Nanobody design against a PilZ domain-containing protein

Target, a PilZ domain-containing protein (possibly a single domain of it): MPPSHQPERRSQPRPAVQKNAFILVGDNTGIPCIVRNIHSGGAELNVAAETELPVRFLLHVPSDGLAYRIVVCWRKSERVGVEFKSSEPWQE

Starting nanobody, numbered sequentially along the chain: QVQLVESGGGLVQAEGSLRLSCLVSGDTSSAYSMGWYRQAPGKQREFVARIYDDSYLRYADSVRGRFTISKDNSKKTLYLQMGSLQPEDTAVYYCRLGVRRAYWGQGTQVTVSS

Every structure and outcome here is a computed prediction, and none rests on a binding measurement.

Trial 1. R50Y/G98S/R100G, made on the starting nanobody, decreases predicted affinity. The changes remove an arginine each from CDR2 and CDR3 and add a small polar side chain at CDR3 position 98. Neither design can be placed reliably on the target, so contacts cannot explain the difference. The starting sequence remains the baseline.

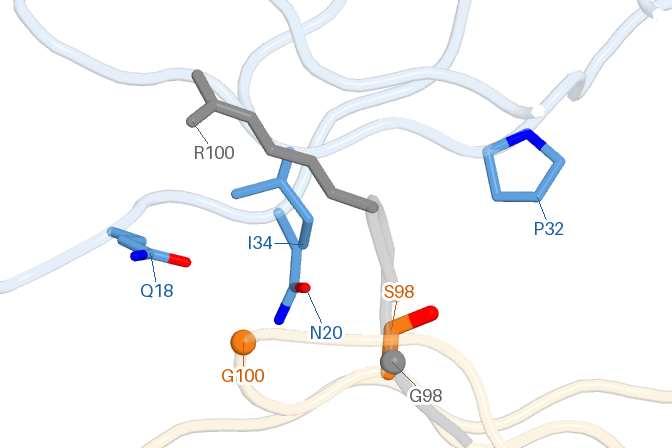
R100G and G98S near target Q18, N20, P32 and I34, with the old binder laid onto the new pose (old side chains gray, new ones orange, target residues blue). These views use one predicted model apiece and draw its polar contacts as dashes; the description keeps to bonds found in a majority of the models.

Trial 2. With R58K in CDR2, the modelled interaction gets stronger. The nanobody now takes up a well-defined position, in which K58 donates a hydrogen bond to the backbone of target P62 and lies against target E92, forming a salt bridge. A flexible, positively charged side chain suits a backbone carbonyl and a carboxylate, but arginine offers similar chemistry, so the advantage of lysine here is unclear. This variant becomes the baseline.

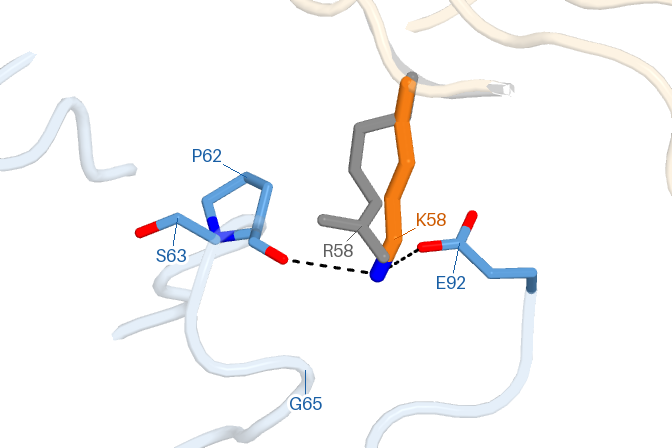
R58K with target P62, S63, G65 and E92.

Trial 3. Y103Q leaves predicted affinity about the same. The CDR3 tyrosine only grazes target N28, and glutamine makes no lasting contact with the target. Binder R100 also loses its hydrogen bond to the backbone of target G26. Neither the ring nor that bond appears to contribute much in this design, and the baseline keeps Y103.

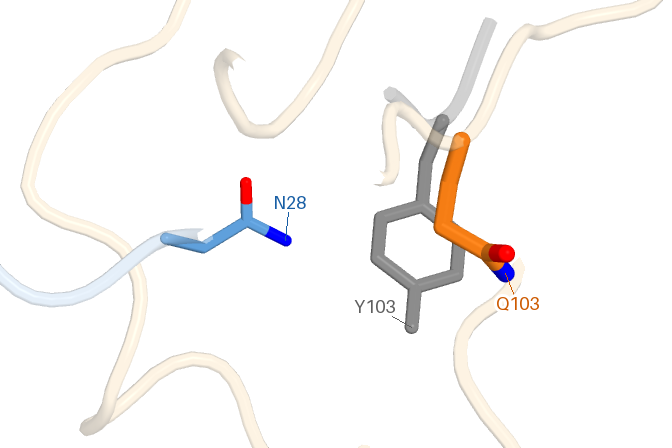
Y103Q with target N28.

Trial 4. Y56R/R100Q/R101G makes predicted binding much weaker. In the baseline, Y56 of CDR2 rests on the target's helical P62 and S63. In CDR3, R100 lies against target L24 and D27 and hydrogen-bonds to the backbone of G26 and D27, while R101 also touches D27. Both arginines bond to target N28 through their main chains. The variant has no dependable placement. Taking positive charge away from an acidic loop could be responsible, as could losing the ring beside the proline, but the effects cannot be separated.

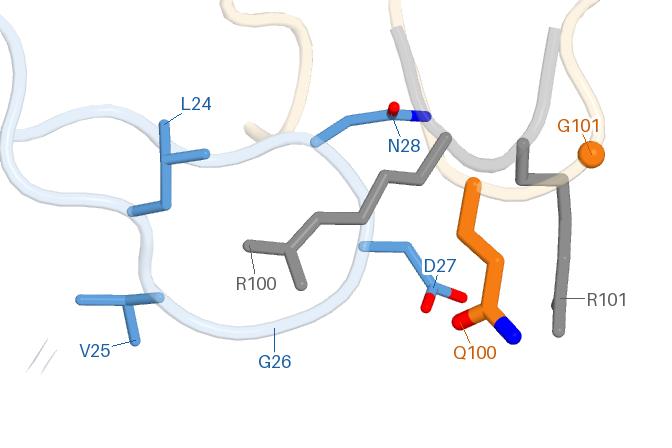
R100Q and R101G near target L24, G26, D27 and N28, with the variant laid onto the earlier design's pose.

Trial 5. The nanobody carrying R50Y is far less likely to bind, by the model. R50 of CDR2 forms a salt bridge with target E92 in the baseline, and with tyrosine the complex is no longer well defined. Since this change stands alone, position 50 clearly matters to the prediction. A rigid, neutral ring probably cannot replace a long cationic side chain beside the glutamate.

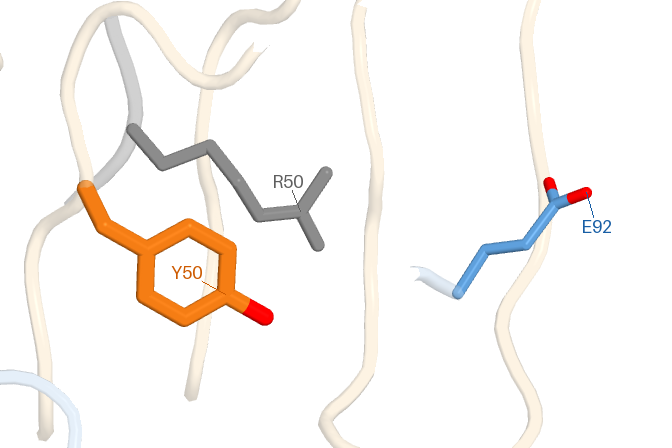
R50Y with target E92.

Trial 6. Predicted affinity falls sharply with G98R. The CDR3 glycine makes only glancing contact with target N28, yet the arginine variant finds no convincing position on the target. The slight direct contact does not account for this. There may be no room for a large side chain, or the loop may need a backbone shape that glycine adopts easily.

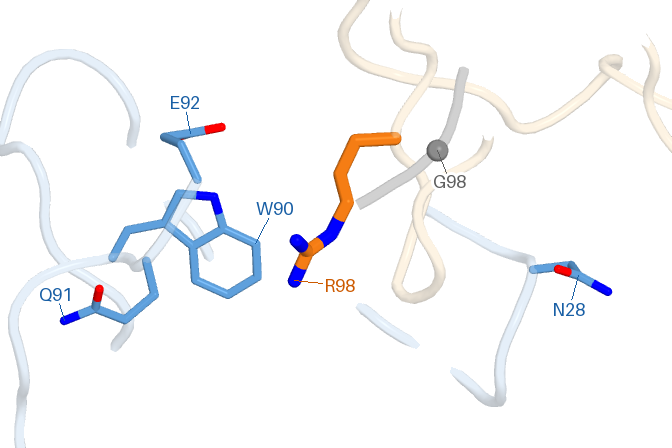
G98R with target N28, W90, Q91 and E92.

Trial 7. Y32D/D53R/R101S greatly weakens the modelled interaction. Binder Y32, in CDR1, covers target F22, L24, N28, T29 and G30, pairs its backbone with that of N28, and hydrogen-bonds to H60. Binder D53 leans on target F22, and R101 meets the D27–N28 loop. After the changes, the model cannot settle on an arrangement. A short, charged aspartate seems a poor substitute for a ring on this partly hydrophobic surface, though the other two changes may share the blame.

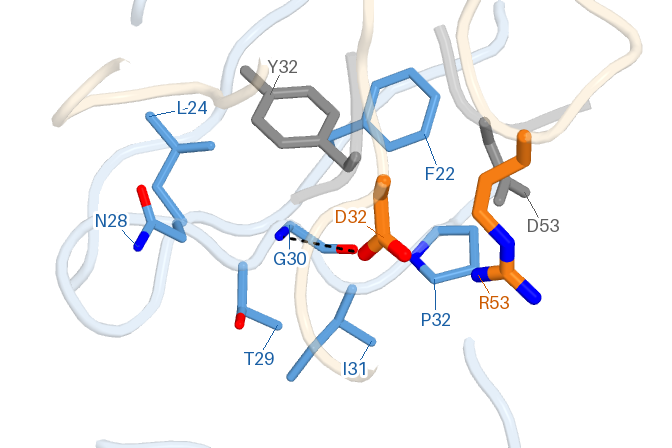
Y32D and D53R with target F22, L24, N28, T29, G30 and P32.

Trial 8. For S55D, predicted binding is much weaker. This CDR2 serine only brushes target N20 and F22, but with aspartate the binding mode becomes uncertain. One possible reason is that the change puts a third consecutive negative charge after binder D53 and D54, close to a target phenylalanine that offers no compensation. A residue can evidently matter even when it has little contact with the target.

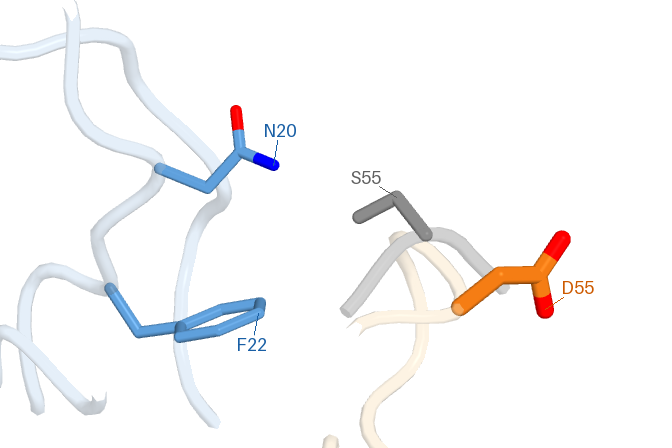
S55D with target N20 and F22.

Trial 9. Y52W brings a large decrease in predicted affinity. Y52 of CDR2 sits against target F22, H60 and P62 and hydrogen-bonds to W90 and E92, linking the strand surface to the end of the target chain. The tryptophan variant cannot be positioned with any certainty. Tryptophan is still aromatic, but it is bulkier and lacks the hydroxyl, so it probably fits neither the space nor the polar partners.

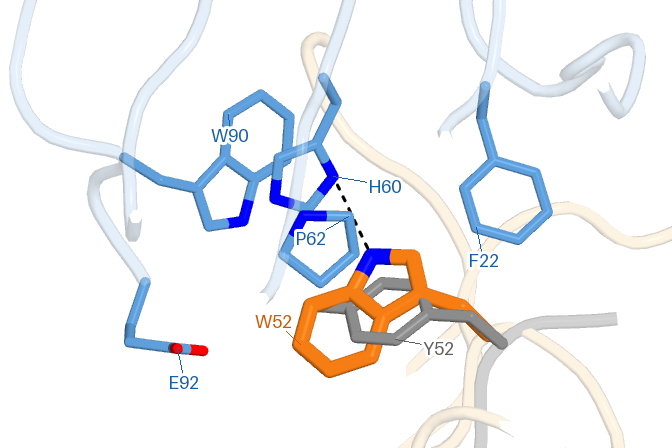
Y52W with target F22, H60, P62, W90 and E92.

Trial 10. Y52L, at the same position, makes the nanobody far less likely to bind, by the model. Again no reliable complex emerges. Leucine is hydrophobic, but it has no flat ring to lay against target F22 and P62 and no group to bond with W90 or E92. Since both a larger and a smaller side chain fare badly, the site seems to need tyrosine's combination of shape and polar tip.

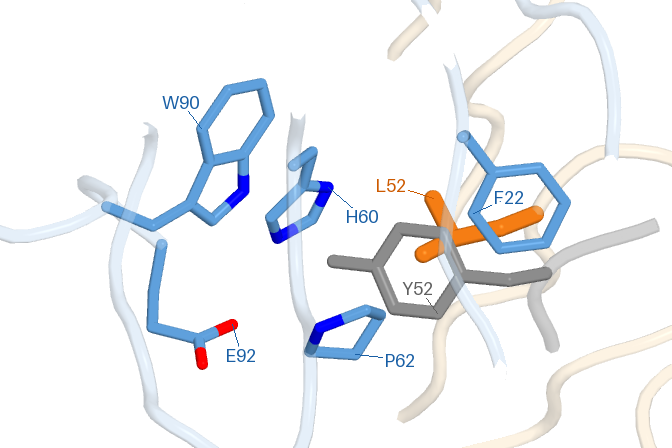
Y52L with target F22, H60, P62, W90 and E92.

Trial 11. The modelled interaction gets much weaker with K58Y. Tyrosine removes the amino group that bonds to the backbone of target P62 and pairs with E92, and the nanobody's placement becomes unreliable. As at position 50, a neutral ring appears to be a poor replacement for a flexible, basic side chain near this glutamate.

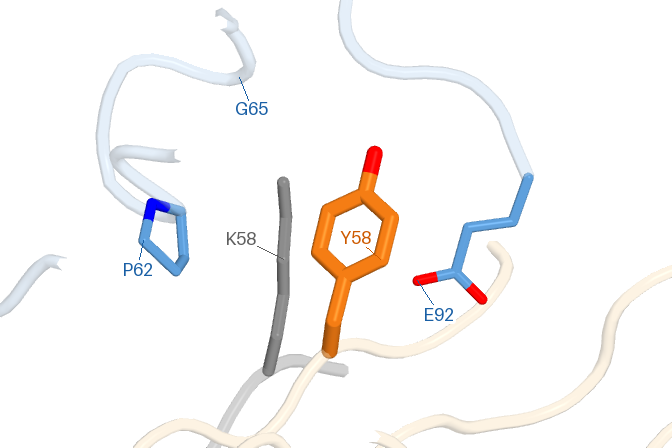
K58Y with target P62, G65 and E92.

Trial 12. S55D/R100Y/R101S lowers predicted affinity steeply. The baseline's arginine contacts along target L24 and the G26–N28 loop give way to an ill-defined complex. S55D already has this effect alone in trial 8, so the result says little about the two CDR3 changes. The baseline is still the R58K design.

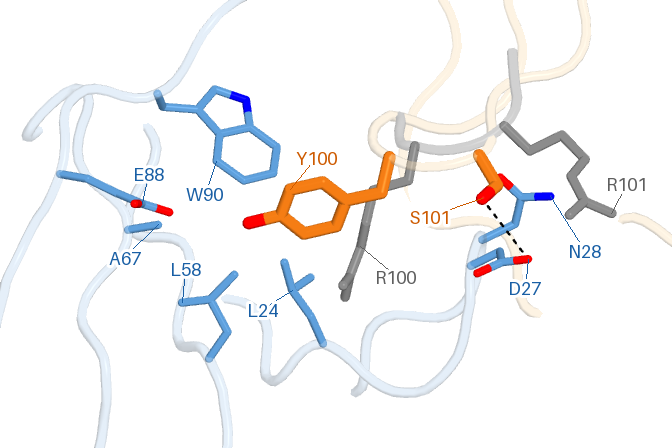
R100Y and R101S with target L24, D27, N28 and W90.

Trial 13. With A31I in CDR1, predicted affinity increases. Alanine hardly reaches target N28, whereas isoleucine rests against it. The larger, branched side chain probably fills space beside this loop, since even a polar residue such as asparagine offers surface for close contact. Binder R100 loses its hydrogen bond to the backbone of target G26, which again looks dispensable. A31I joins R58K in the baseline.

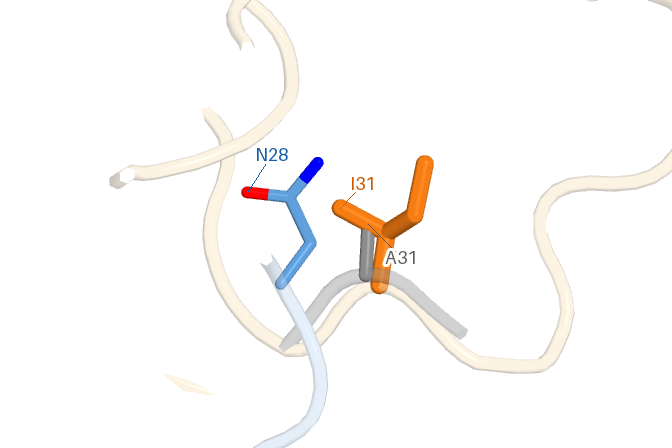
A31I with target N28.

Trial 14. Predicted binding is much weaker for R50K/D53F/Y56W, all in CDR2. The complex stays well defined, and the new residues keep their partners: K50 pairs with target E92, F53 touches target F22 and now P32, and W56 rests on P62 and S63. Binder Y32 gains contact with target H60 and W90, and binder S33 bonds to E92. However, binder I31 and Y32 no longer lie against target N28, and the backbone of S30 loses its bond to target T29. The bulkier CDR2 may shift CDR1 away from that loop, although no single change can be blamed.

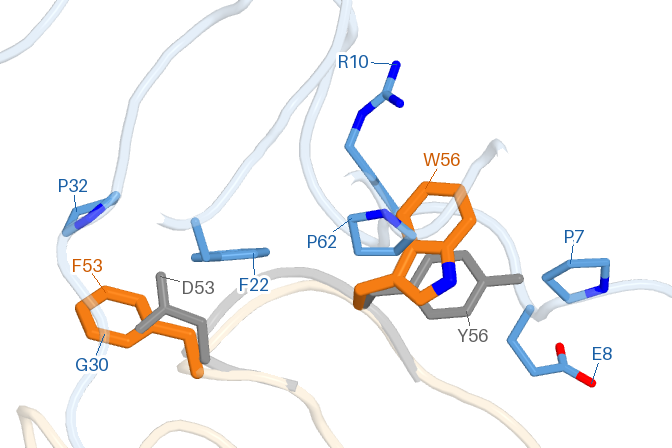
Y56W and D53F near target F22, G30, P32 and P62, with the old binder laid onto the new pose.

Trial 15. R50A/Y52S/Y103K gives a design that is far less likely to bind, by the model. Alanine cannot form R50's salt bridge with target E92, and serine is too short to cover target F22, H60 and P62 as Y52 does. No trustworthy binding mode remains. This agrees with the single changes at positions 50 and 52, while the effect of lysine at the peripheral position 103 cannot be judged.

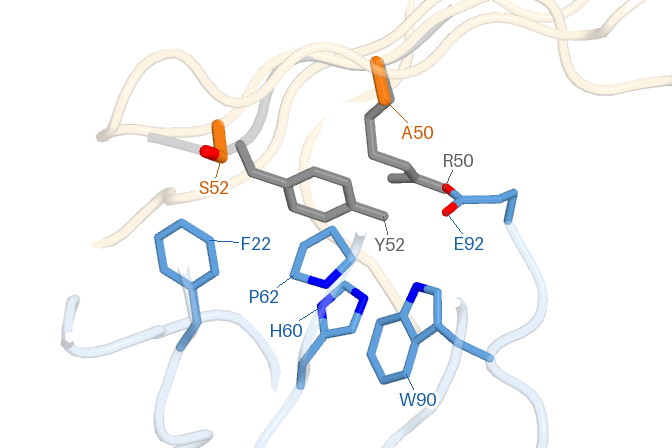
Y52S and R50A near target F22, H60, P62, W90 and E92, with the variant laid onto the earlier design's pose.

Trial 16. D54N/K58R/R96K strengthens the modelled interaction. Binder D54 has no stable contact with the target, but N54 hydrogen-bonds to target N20 and lies against F22 and P32. A neutral amide plausibly sits on this nonpolar patch more easily than a carboxylate. Position 58 returns to arginine, which touches target P62 without lysine's hydrogen bond or salt bridge, so those are not essential in this design. K96 in CDR3, like R96, only skims target E92.

Elsewhere, binder S30 settles against target T29, Y32 against H60, and S33 bonds to E92. Binder F47 leaves target E92, and Y52 loses its contact with H60 and its bond to W90. The new contacts make D54N a tempting explanation, but it is not tested alone. All three changes enter the baseline.

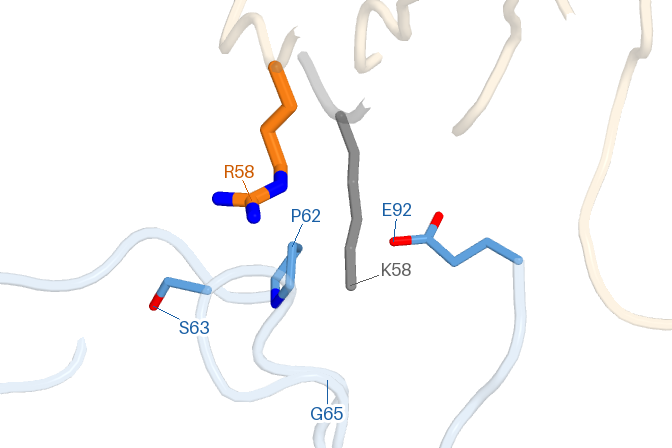
K58R with target P62, S63, G65 and E92.

Trial 17. Predicted affinity decreases with Y103N. Like glutamine in trial 3, asparagine gives up the tyrosine's faint contact with target N28, which alone hardly explains the result. Binder R58 gains a salt bridge with target E92, but S30 loses contact with target T29, S33 its bond to E92, and V99 its contact with W90. The effect may be indirect, and may differ from trial 3 because of the shorter side chain or the altered baseline. Y103 stays.

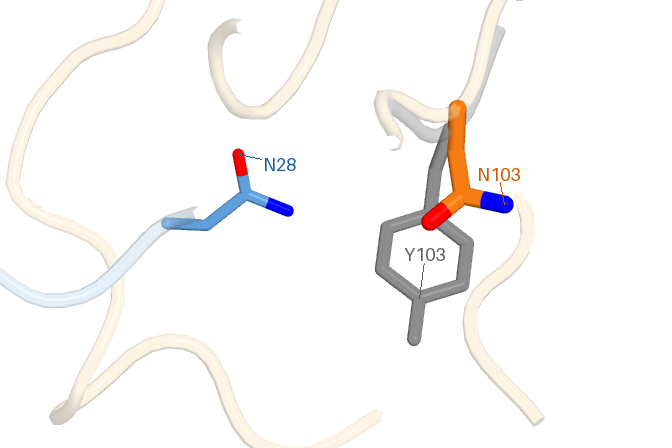
Y103N with target N28.

The best design is that of trial 16, which differs from the start by A31I/D54N/R96K, with position 58 back at arginine. Its modelled interface is well defined, and its predicted binding is much stronger than that of the starting nanobody.

Final nanobody: QVQLVESGGGLVQAEGSLRLSCLVSGDTSSIYSMGWYRQAPGKQREFVARIYDNSYLRYADSVRGRFTISKDNSKKTLYLQMGSLQPEDTAVYYCKLGVRRAYWGQGTQVTVSS

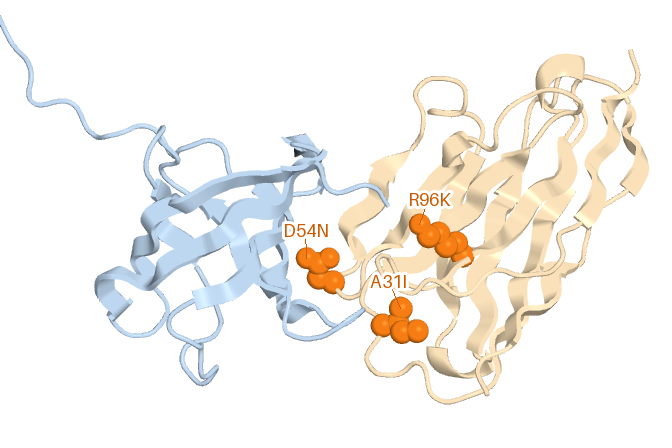
The whole final complex, with the target pale blue, the binder pale orange and the side chains that differ from the start as orange spheres.

On the target's strand surface and neighbouring helix, the predictions favor tyrosines. Binder Y32 covers target F22, L24 and H60, Y52 spans F22, P62 and E92, and Y56 meets N20 and P62. The evidence is firmest for Y52, where neither tryptophan nor leucine serves. Nearby, the best design has a neutral amide at position 54, facing target N20, F22 and P32.

Around target E92, they favor a positive charge at binder position 50, supported by hydrogen bonds from S33, Y52 and framework Y37. Position 58 suits lysine or arginine, depending on the rest of the sequence. Along the target's D27–T29 loop, they favor close contact from binder S30 and a branched hydrophobic residue at 31, with main-chain bonds to N28 from Y32 and CDR3 residues 99 to 101. V99 and R100 also rest on target W90, and R101 forms a salt bridge with D27, though neither of these two arginines is changed on its own.

The predictions argue against tyrosine at binder position 50 or 58, aspartate at 55, arginine in place of G98 and asparagine at 103. They also discourage combinations of bulkier CDR2 side chains that come at the cost of CDR1's contact with target N28 and T29.